# Tuning a nanobody against a STAS domain-containing protein

Target, a STAS domain-containing protein from Ignavibacteriota: MPEIKKSYKESDSIKSVVLEINEDNLGLNQFTLLNDAVKEEISGGIKSVHLDLSGLNTINSSGLGILISCLKSAKNSNAELKLLNCNEKILSILKLTKLDKVFDL

Starting nanobody, numbered sequentially along the chain: QVQLQESGGGLVQAGGSLRLSCAASGSISRIDLMGWYRQAPGKQREFVAISFIGGTLLAGSVKGRFTISRDNAKNTVYLQMNSLEPEDTAVYYCNVMPQEDLYWGQGTQVTVSA

The two are predicted to dock like this:
């Protein structure tokens, strides 16, 4: 039973999904679950995956690793991955790690 | 709290190889994320390679030529740089993120002559 809330869109023949992310999705015990959900969406024809981070207060190194894994999966399948609604603390962490450029922020 | 020391830089001819090391010391818990970055003269610091719990990620410009690895017993991350090109000339920086805190090294110069 998925804990990830999803919203689908199609525009100009491009299928996309928004996945609403909370802190439970970014724990070490959940390391593969988000990435597997991303891979499943892409295998189903999604070409743009948006991770909505509005439910996060902060992010640690384990969470960053999960997001990087999702990006790598999307790139390997010629799909786009974007981060939405990063708060100021998360954006600061991404900028300090230079991952803001990796995620095109 | 955490100090980083890069080593292994230097001058090398194009086509050569270098191995950079970055040793972390101090008050260290588990380090889940370790990375290599570089800054060429007149350019912004850019991502080169990241080692994380789920694997590694390499910048497109170095994929196939560089390899990142780590030795957790020594709290050390490595960057193996093969088939070096003059465009790889830069100061190389490591960073580590044990939990929420990010630490940077002071950098090591890599110079690739034609």
């Amino acid at each position: 039973m998925p804990e990830i809330k999803k919203s689908y869109k199609e525009s100009d023949s491009i299928k996309s999904v928004v996945l609403e992310i909370n802190e439970d999705n970014l724990g070490l015990n959940q390391f593969t679950l988000l990435n597997d959900a991303v891979k499943e969406e892409i295998s189903g024809g999604i070409k743009s995956v948006h991770l909505d981070l509005s439910g996060l207060n902060t992010i640690n190194s384990s969470g960053l690793g999960i997001l990087i894994s999702c990006l790598k999966s999307a790139k390997n399948s010629n799909a786009e991955l974007k981060l939405l609604n990063c708060n100021e603390k998360i954006l600061s962490i991404l900028k300090l790690t230079k991952l803001d450029k990796v995620f095109d922020l | 709290q955490v100090q980083l020391q890069e080593s292994g830089g230097g001058l090398v001819q194009a086509g050569g190889s270098l191995r950079l090391s970055c040793a972390a010391s101090g008050s260290i818990s588990r380090i889940d994320l370790m990375g290599w970055y570089r800054q060429a003269p007149g350019k912004q610091r850019e991502f080169v390679a990241i080692s994380f719990i789920g694997g590694t990620l390499l910048a497109g410009s170095v994929k196939g030529r560089f390899t990142i690895s780590r030795d957790n017993a020594k709290n050390t991350v490595y960057l193996q740089m093969n088939s070096l090109e003059p465009e790889d000339t830069a100061v190389y920086y490591c960073n580590v993120m044990p939990q929420e805190d990010l630490y940077w090294g002071q950098g090591t110069q890599v110079t690739v002559s034609a």

All structures and binding outcomes here are computed predictions, not measurements.

## Trial 1: Phe52→Gln/Pro98→Tyr/Glu100→Ser

The binder's Phe52, in CDR2, rests on the target's helical Gly65, Ile68 and Ser69. In CDR3, Pro98 grazes target Ser61 and Glu100 lies against target Asn60. Would these substitutions make a stronger or weaker binder?

Prediction: Much weaker. No reliable pose emerges. Losing the ring at 52 may contribute, but the effects cannot be separated. The starting design remains the parent.

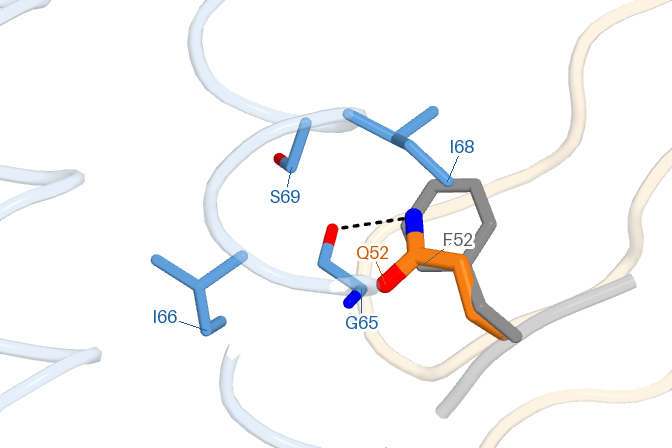
Phe52→Gln beside target Gly65, Ile68 and Ser69, with the old side chain gray, the new one orange and target residues blue. Dashes in these pictures mark polar contacts in a single prediction; the discussion ignores those that don't recur across predictions.

## Trial 2: Pro98→Phe

The binder's Pro98 only brushes target Ser61. Does a phenylalanine variant bind less or more avidly than the parent?

Prediction: Less avidly. The new ring finds no lasting contact. Proline restricts the backbone, so it may help shape CDR3. The parent stays.

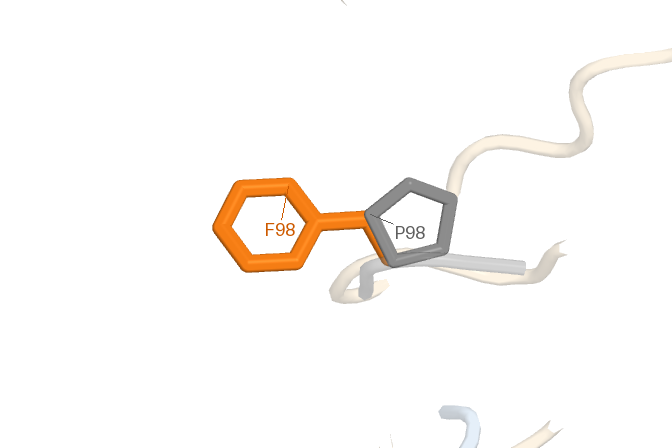
Pro98→Phe, with no target residue close enough to draw.

## Trial 3: Phe52→Tyr/Leu57→Phe/Leu102→Val

The binder's Phe52 covers target Gly65, Ile68 and Ser69. Leu57, also in CDR2, touches target Ile68, while CDR3's Leu102 meets target Leu96 and Thr97. Does this trio cost any binding?

Prediction: No, it gains a great deal. Tyr52 and Val102 keep their predecessors' partners, while Phe57 extends from target Ile68 to Leu71, Lys72 and Lys75. Binder Leu33 and Pro98 also engage target Ser61, and Trp104 meets target Lys98.

A ring suits leucine and the greasy stems of lysines, so Phe57 is a plausible contributor, though its share is not isolated. This design becomes the parent.

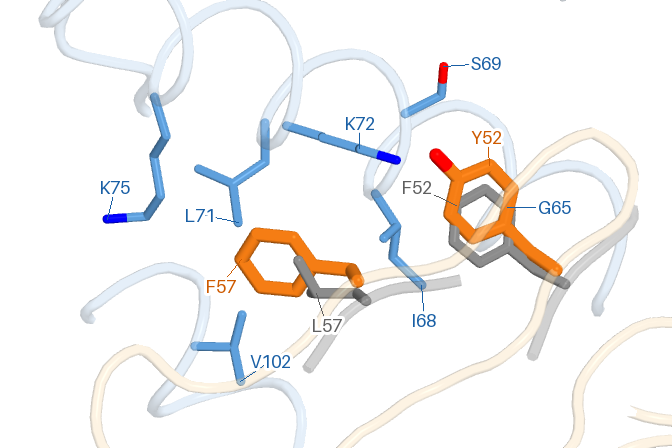
Phe52→Tyr and Leu57→Phe with target Gly65, Ile68, Ser69, Leu71, Lys72 and Lys75.

## Trial 4: Leu33→Met/Phe57→Gln/Pro98→Val

The binder's Leu33, in CDR1, touches target Ser61 and Leu64. Phe57 spans target Ile68, Leu71, Lys72 and Lys75, and Pro98's backbone hydrogen-bonds to target Ser61. Is there any binding benefit?

Prediction: None; the set is a serious liability. The complex cannot be placed with confidence. Polar glutamine probably suits Phe57's patch poorly, though either other substitution could matter. The parent stays.

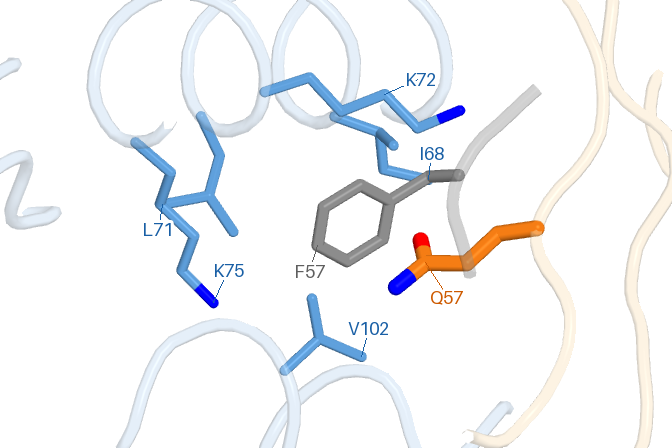
Phe57→Gln with target Ile68, Leu71, Lys72 and Lys75.

## Trial 5: Met34→Ala

The binder's Met34, in CDR1, has no persistent contact with the target. How would you rate alanine's effect on binding?

Prediction: Beneficial, most likely. Ala34 makes no steady contact either, and binder Asp32, Leu33 and Ile50 lose touch with target Ser62, Ser61 and Leu99, respectively. The contacts do not explain the gain; perhaps a smaller side chain lets the loops settle differently. This becomes the parent.

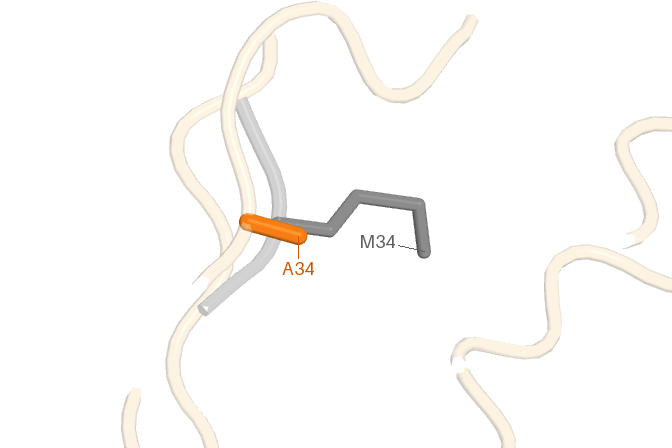
Met34→Ala, with no target residue near enough to show.

## Trial 6: Asp32→Arg/Tyr52→Thr/Thr56→Arg

The binder's Asp32, in CDR1, hydrogen-bonds to target Ser61. Tyr52 covers target Gly65, Ile68 and Ser69, and the backbone of CDR2's Thr56 bonds to target Lys72. Would you call the variant stronger or weaker?

Prediction: Far weaker. Arg32 merely skims target Ser61 and Ser62, Thr52 reaches only Gly65, and Arg56 keeps the backbone bond. Despite some new contacts elsewhere, the lost hydrogen bond and reduced helix coverage probably both hurt. The parent stays.

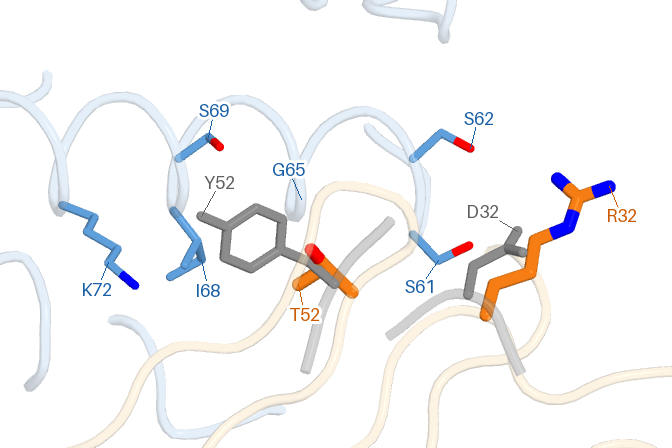
Tyr52→Thr and Asp32→Arg with target Ser61, Ser62, Gly65, Ile68 and Ser69.

## Trial 7: Ile50→Leu/Asn95→Gly/Glu100→Pro

The binder's Ile50, in CDR2, touches target Ile68. In CDR3, Asn95 hydrogen-bonds to target Thr97's backbone and Glu100 leans on target Asn60. Does the variant bind less or more avidly?

Prediction: Much less avidly. Leu50 adds target Leu99, but Gly95 and Pro100 disengage, and binder Pro98 and Gln99 each lose a backbone bond to target Ser61. Flexible glycine and rigid proline may together distort CDR3. The parent stays.

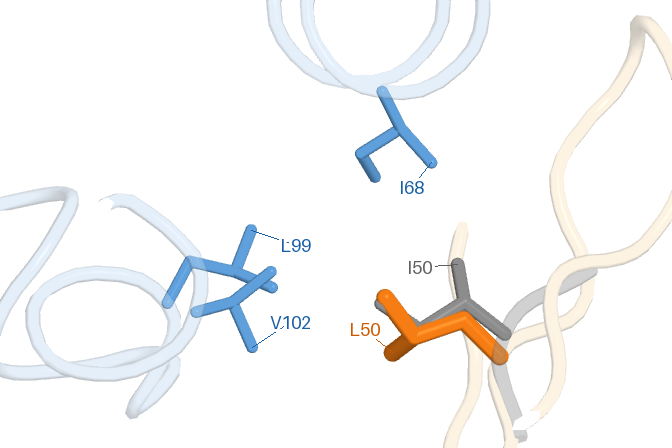
Ile50→Leu with target Ile68, Leu99 and Val102.

## Trial 8: Arg30→Phe/Asn95→Asp/Val102→Ile

The binder's Arg30, in CDR1, grazes target Leu28. Asn95 bonds to target Thr97's backbone, and binder Val102 sits on target Leu96 and Thr97. Do these substitutions cost binding?

Prediction: Yes, a lot. Phe30 finds no steady partner, Ile102 keeps the same ones, and Asp95 loses the hydrogen bond. Aspartate lacks asparagine's donor group, which could explain part of the loss. The parent stays.

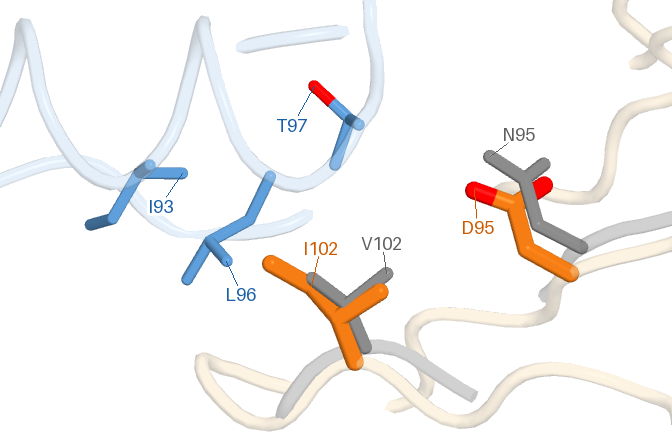
Val102→Ile and Asn95→Asp with target Ile93, Leu96 and Thr97.

## Trial 9: Tyr52→Trp/Thr56→Ala/Gln99→Leu

The binder's Tyr52 lies over target Gly65, Ile68 and Ser69. Thr56 and CDR3's Gln99 use their backbones to bond to target Lys72 and Ser61, respectively. Does binding benefit?

Prediction: No, it suffers badly. All three positions keep their contacts, and Trp52 adds a hydrogen bond to target Gly65's backbone. However, binder Met97 and Pro98 lose their bonds to target Ser61, suggesting a shifted CDR3. The parent stays.

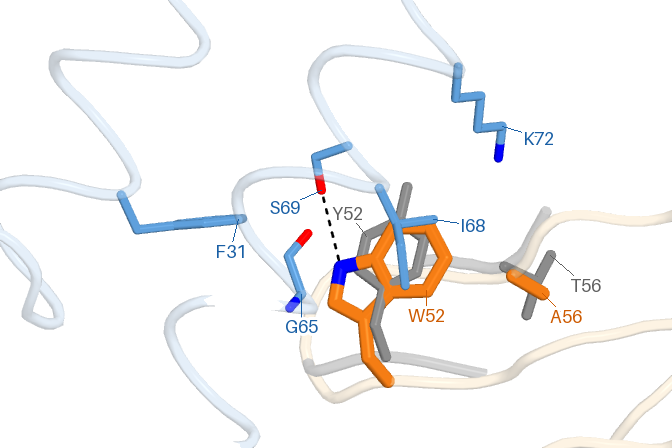
Tyr52→Trp and Thr56→Ala with target Gly65, Ile68, Ser69 and Lys72.

## Trial 10: Arg30→Thr

The binder's Arg30 makes only glancing contact with target Leu28. How would you rate threonine here?

Prediction: Neutral, most likely. Thr30 has no lasting contact, while binder Leu33 regains target Ser61. Arginine apparently contributes little at this edge. The parent stays.

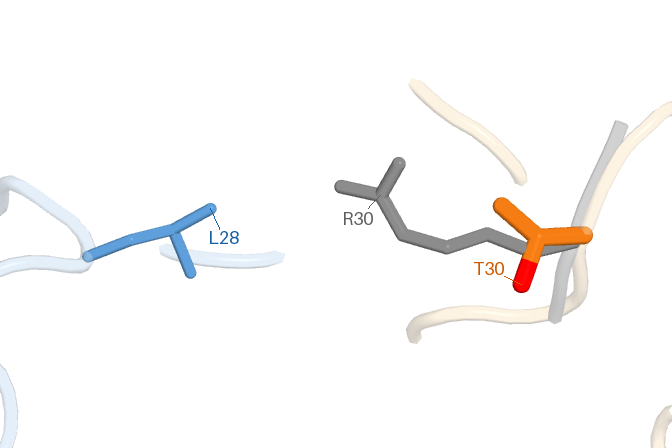
Arg30→Thr near target Leu28.

## Trial 11: Ile50→Leu/Glu100→Trp/Val102→Leu

The binder's Ile50 meets target Ile68, Glu100 meets target Asn60, and Val102 meets target Leu96 and Thr97. Would this set give a stronger or weaker binder?

Prediction: Considerably weaker. Leu50 adds target Leu99, Trp100 spreads across target Thr58, Ile59 and Asn60, and Leu102 keeps its partners. Yet binder Asn95's bond and Trp104's packing with target Thr97 disappear, so the added bulk may unseat that region. The parent stays.

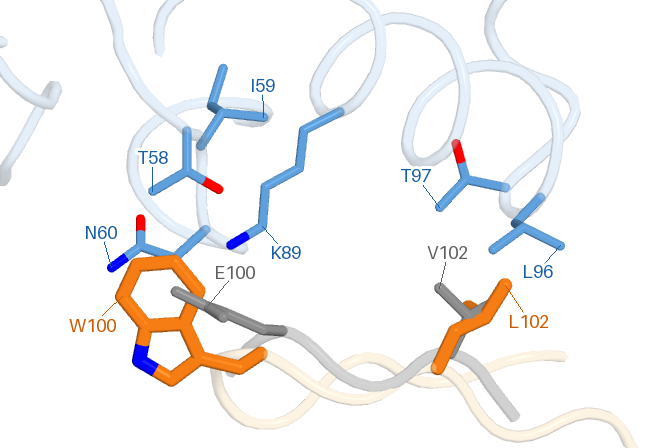
Glu100→Trp and Val102→Leu with target Thr58, Ile59, Asn60, Leu96 and Thr97.

## Trial 12: Phe57→His/Glu100→Met/Val102→Gly

The binder's Phe57 covers target Ile68, Leu71, Lys72 and Lys75. Glu100 touches target Asn60, and binder Val102 touches target Leu96 and Thr97. Is the variant less or more avid?

Prediction: Far less avid. No dependable pose is found. A smaller, more polar ring at 57 and no side chain at 102 could weaken two hydrophobic patches at once. The parent stays.

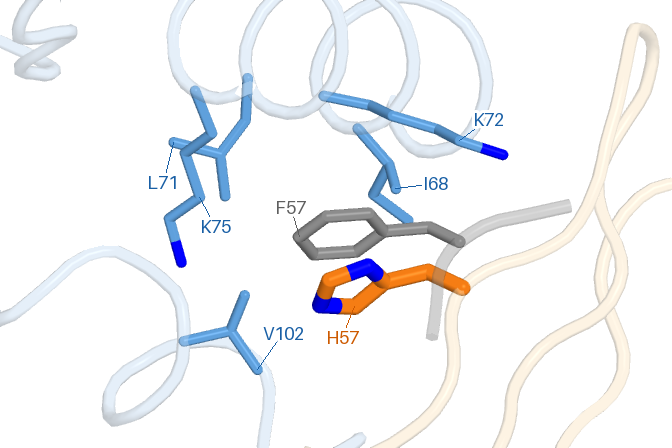
Phe57→His with target Ile68, Leu71, Lys72 and Lys75.

## Trial 13: Phe57→Tyr

The binder's Phe57 rests against target Ile68, Leu71, Lys72 and Lys75. Does adding a hydroxyl cost anything?

Prediction: No; binding holds at about the same level. Tyr57 loses target Lys75 but keeps the other partners, suggesting that the shared ring does most of the work. The parent keeps Phe57.

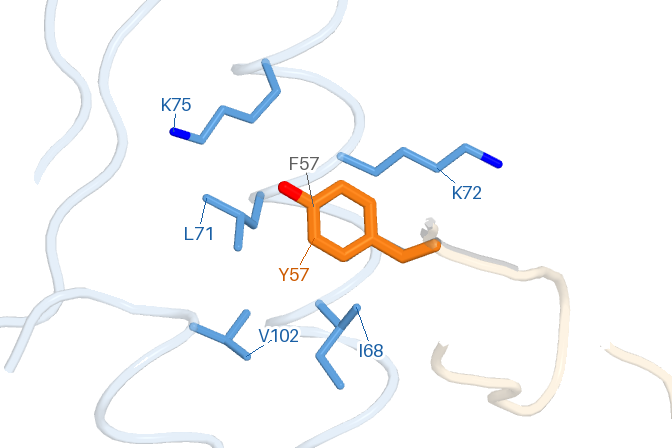
Phe57→Tyr with target Ile68, Leu71, Lys72 and Lys75.

## Trial 14: Tyr52→His

The binder's Tyr52 lies along target Gly65, Ile68 and Ser69. Does histidine bring any binding benefit?

Prediction: None; it is a liability. His52 retains only target Gly65. Glycine leaves a flat opening on the helix, and the smaller ring seems unable to bridge it to Ile68 and Ser69. The parent stays.

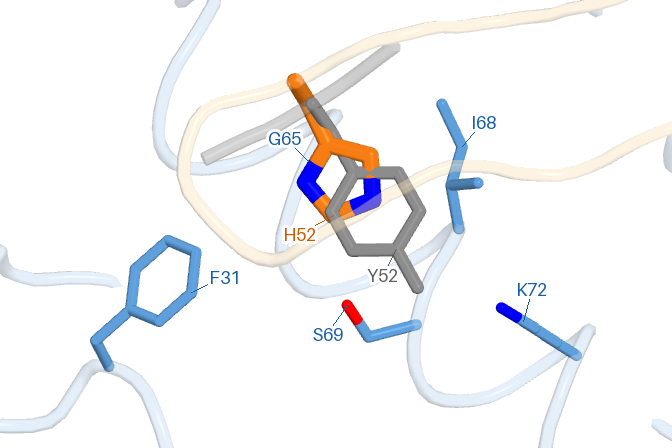
Tyr52→His with target Gly65, Ile68 and Ser69.

## Trial 15: Thr56→Asn/Phe57→Ser/Gln99→Glu

The binder's Thr56 and Gln99 make backbone bonds to target Lys72 and Ser61, while Phe57 spans target Ile68, Leu71, Lys72 and Lys75. How would you rate this combination?

Prediction: Very harmful, most likely. The binding pose becomes uncertain. Serine is probably too small and polar for Phe57's patch, although the other substitutions may share the blame. The parent stays.

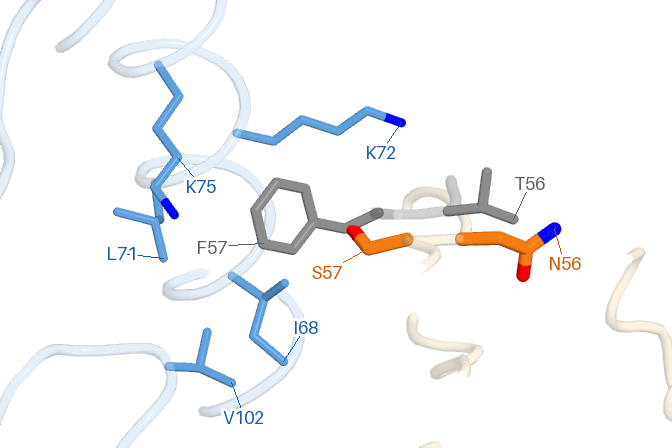
Phe57→Ser and Thr56→Asn with target Ile68, Leu71, Lys72 and Lys75.

## Trial 16: Asp32→Trp

The binder's Asp32 hydrogen-bonds to target Ser61. Would tryptophan make the binder stronger or weaker?

Prediction: Weaker. Trp32 rests on target Leu28 instead, and binder Tyr52 picks up target Phe31. The new packing apparently does not repay the lost hydrogen bond. The parent stays.

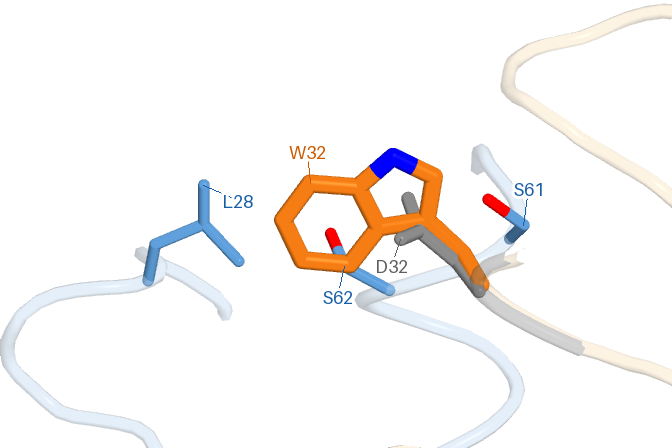
Asp32→Trp with target Leu28, Ser61 and Ser62.

## Trial 17: Tyr52→Asp/Phe57→Leu/Val102→Leu

The binder's Tyr52 and Phe57 together cover the target helix from Gly65 to Lys75, and its Val102 sits on target Leu96 and Thr97. Does this variant bind less or more avidly?

Prediction: Much less avidly, with no trustworthy pose. Both leucines occur in the starting design, which does adopt a pose, so suspicion falls on placing charged Asp52 against a largely nonpolar surface. The parent stays.

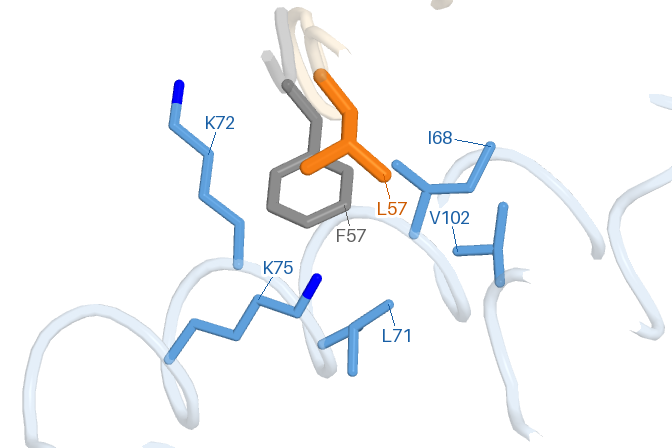
Phe57→Leu with target Ile68, Leu71, Lys72 and Lys75.

## What this target wants from a binder

The best design comes from trial 5 and carries Met34→Ala/Phe52→Tyr/Leu57→Phe/Leu102→Val. It has a confidently modelled interface and is predicted to bind far better than the start.

Final sequence: QVQLQESGGGLVQAGGSLRLSCAASGSISRIDLAGWYRQAPGKQREFVAISYIGGTFLAGSVKGRFTISRDNAKNTVYLQMNSLEPEDTAVYYCNVMPQEDVYWGQGTQVTVSA

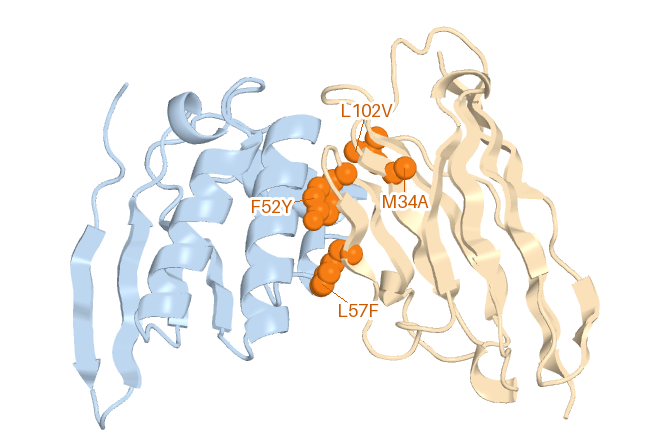
The final complex, with the target pale blue, the binder pale orange and side chains that differ from the start as orange spheres.

The predictions favor two aromatic rings from CDR2 on the helix around target Ile68: tyrosine at binder position 52, and phenylalanine or tyrosine at 57. Every variant with a smaller, polar residue at either position fares worse, though only His52 is tested alone.

At target Ser61, they favor hydrogen bonds from binder Asp32 and the CDR3 backbone at Met97, Pro98 and Gln99. Around target Leu96, Thr97 and Lys98, the best design combines compact Val102 with Asn95 and the framework's Tyr37 and Trp104, all three bonding to the target backbone. Away from these contacts, alanine is preferred to methionine at binder position 34, and position 30 tolerates threonine.

The predictions argue against bulky replacements for binder Asp32 or Pro98, and against extra packing that comes at the expense of the hydrogen bonds to target Ser61 and Thr97.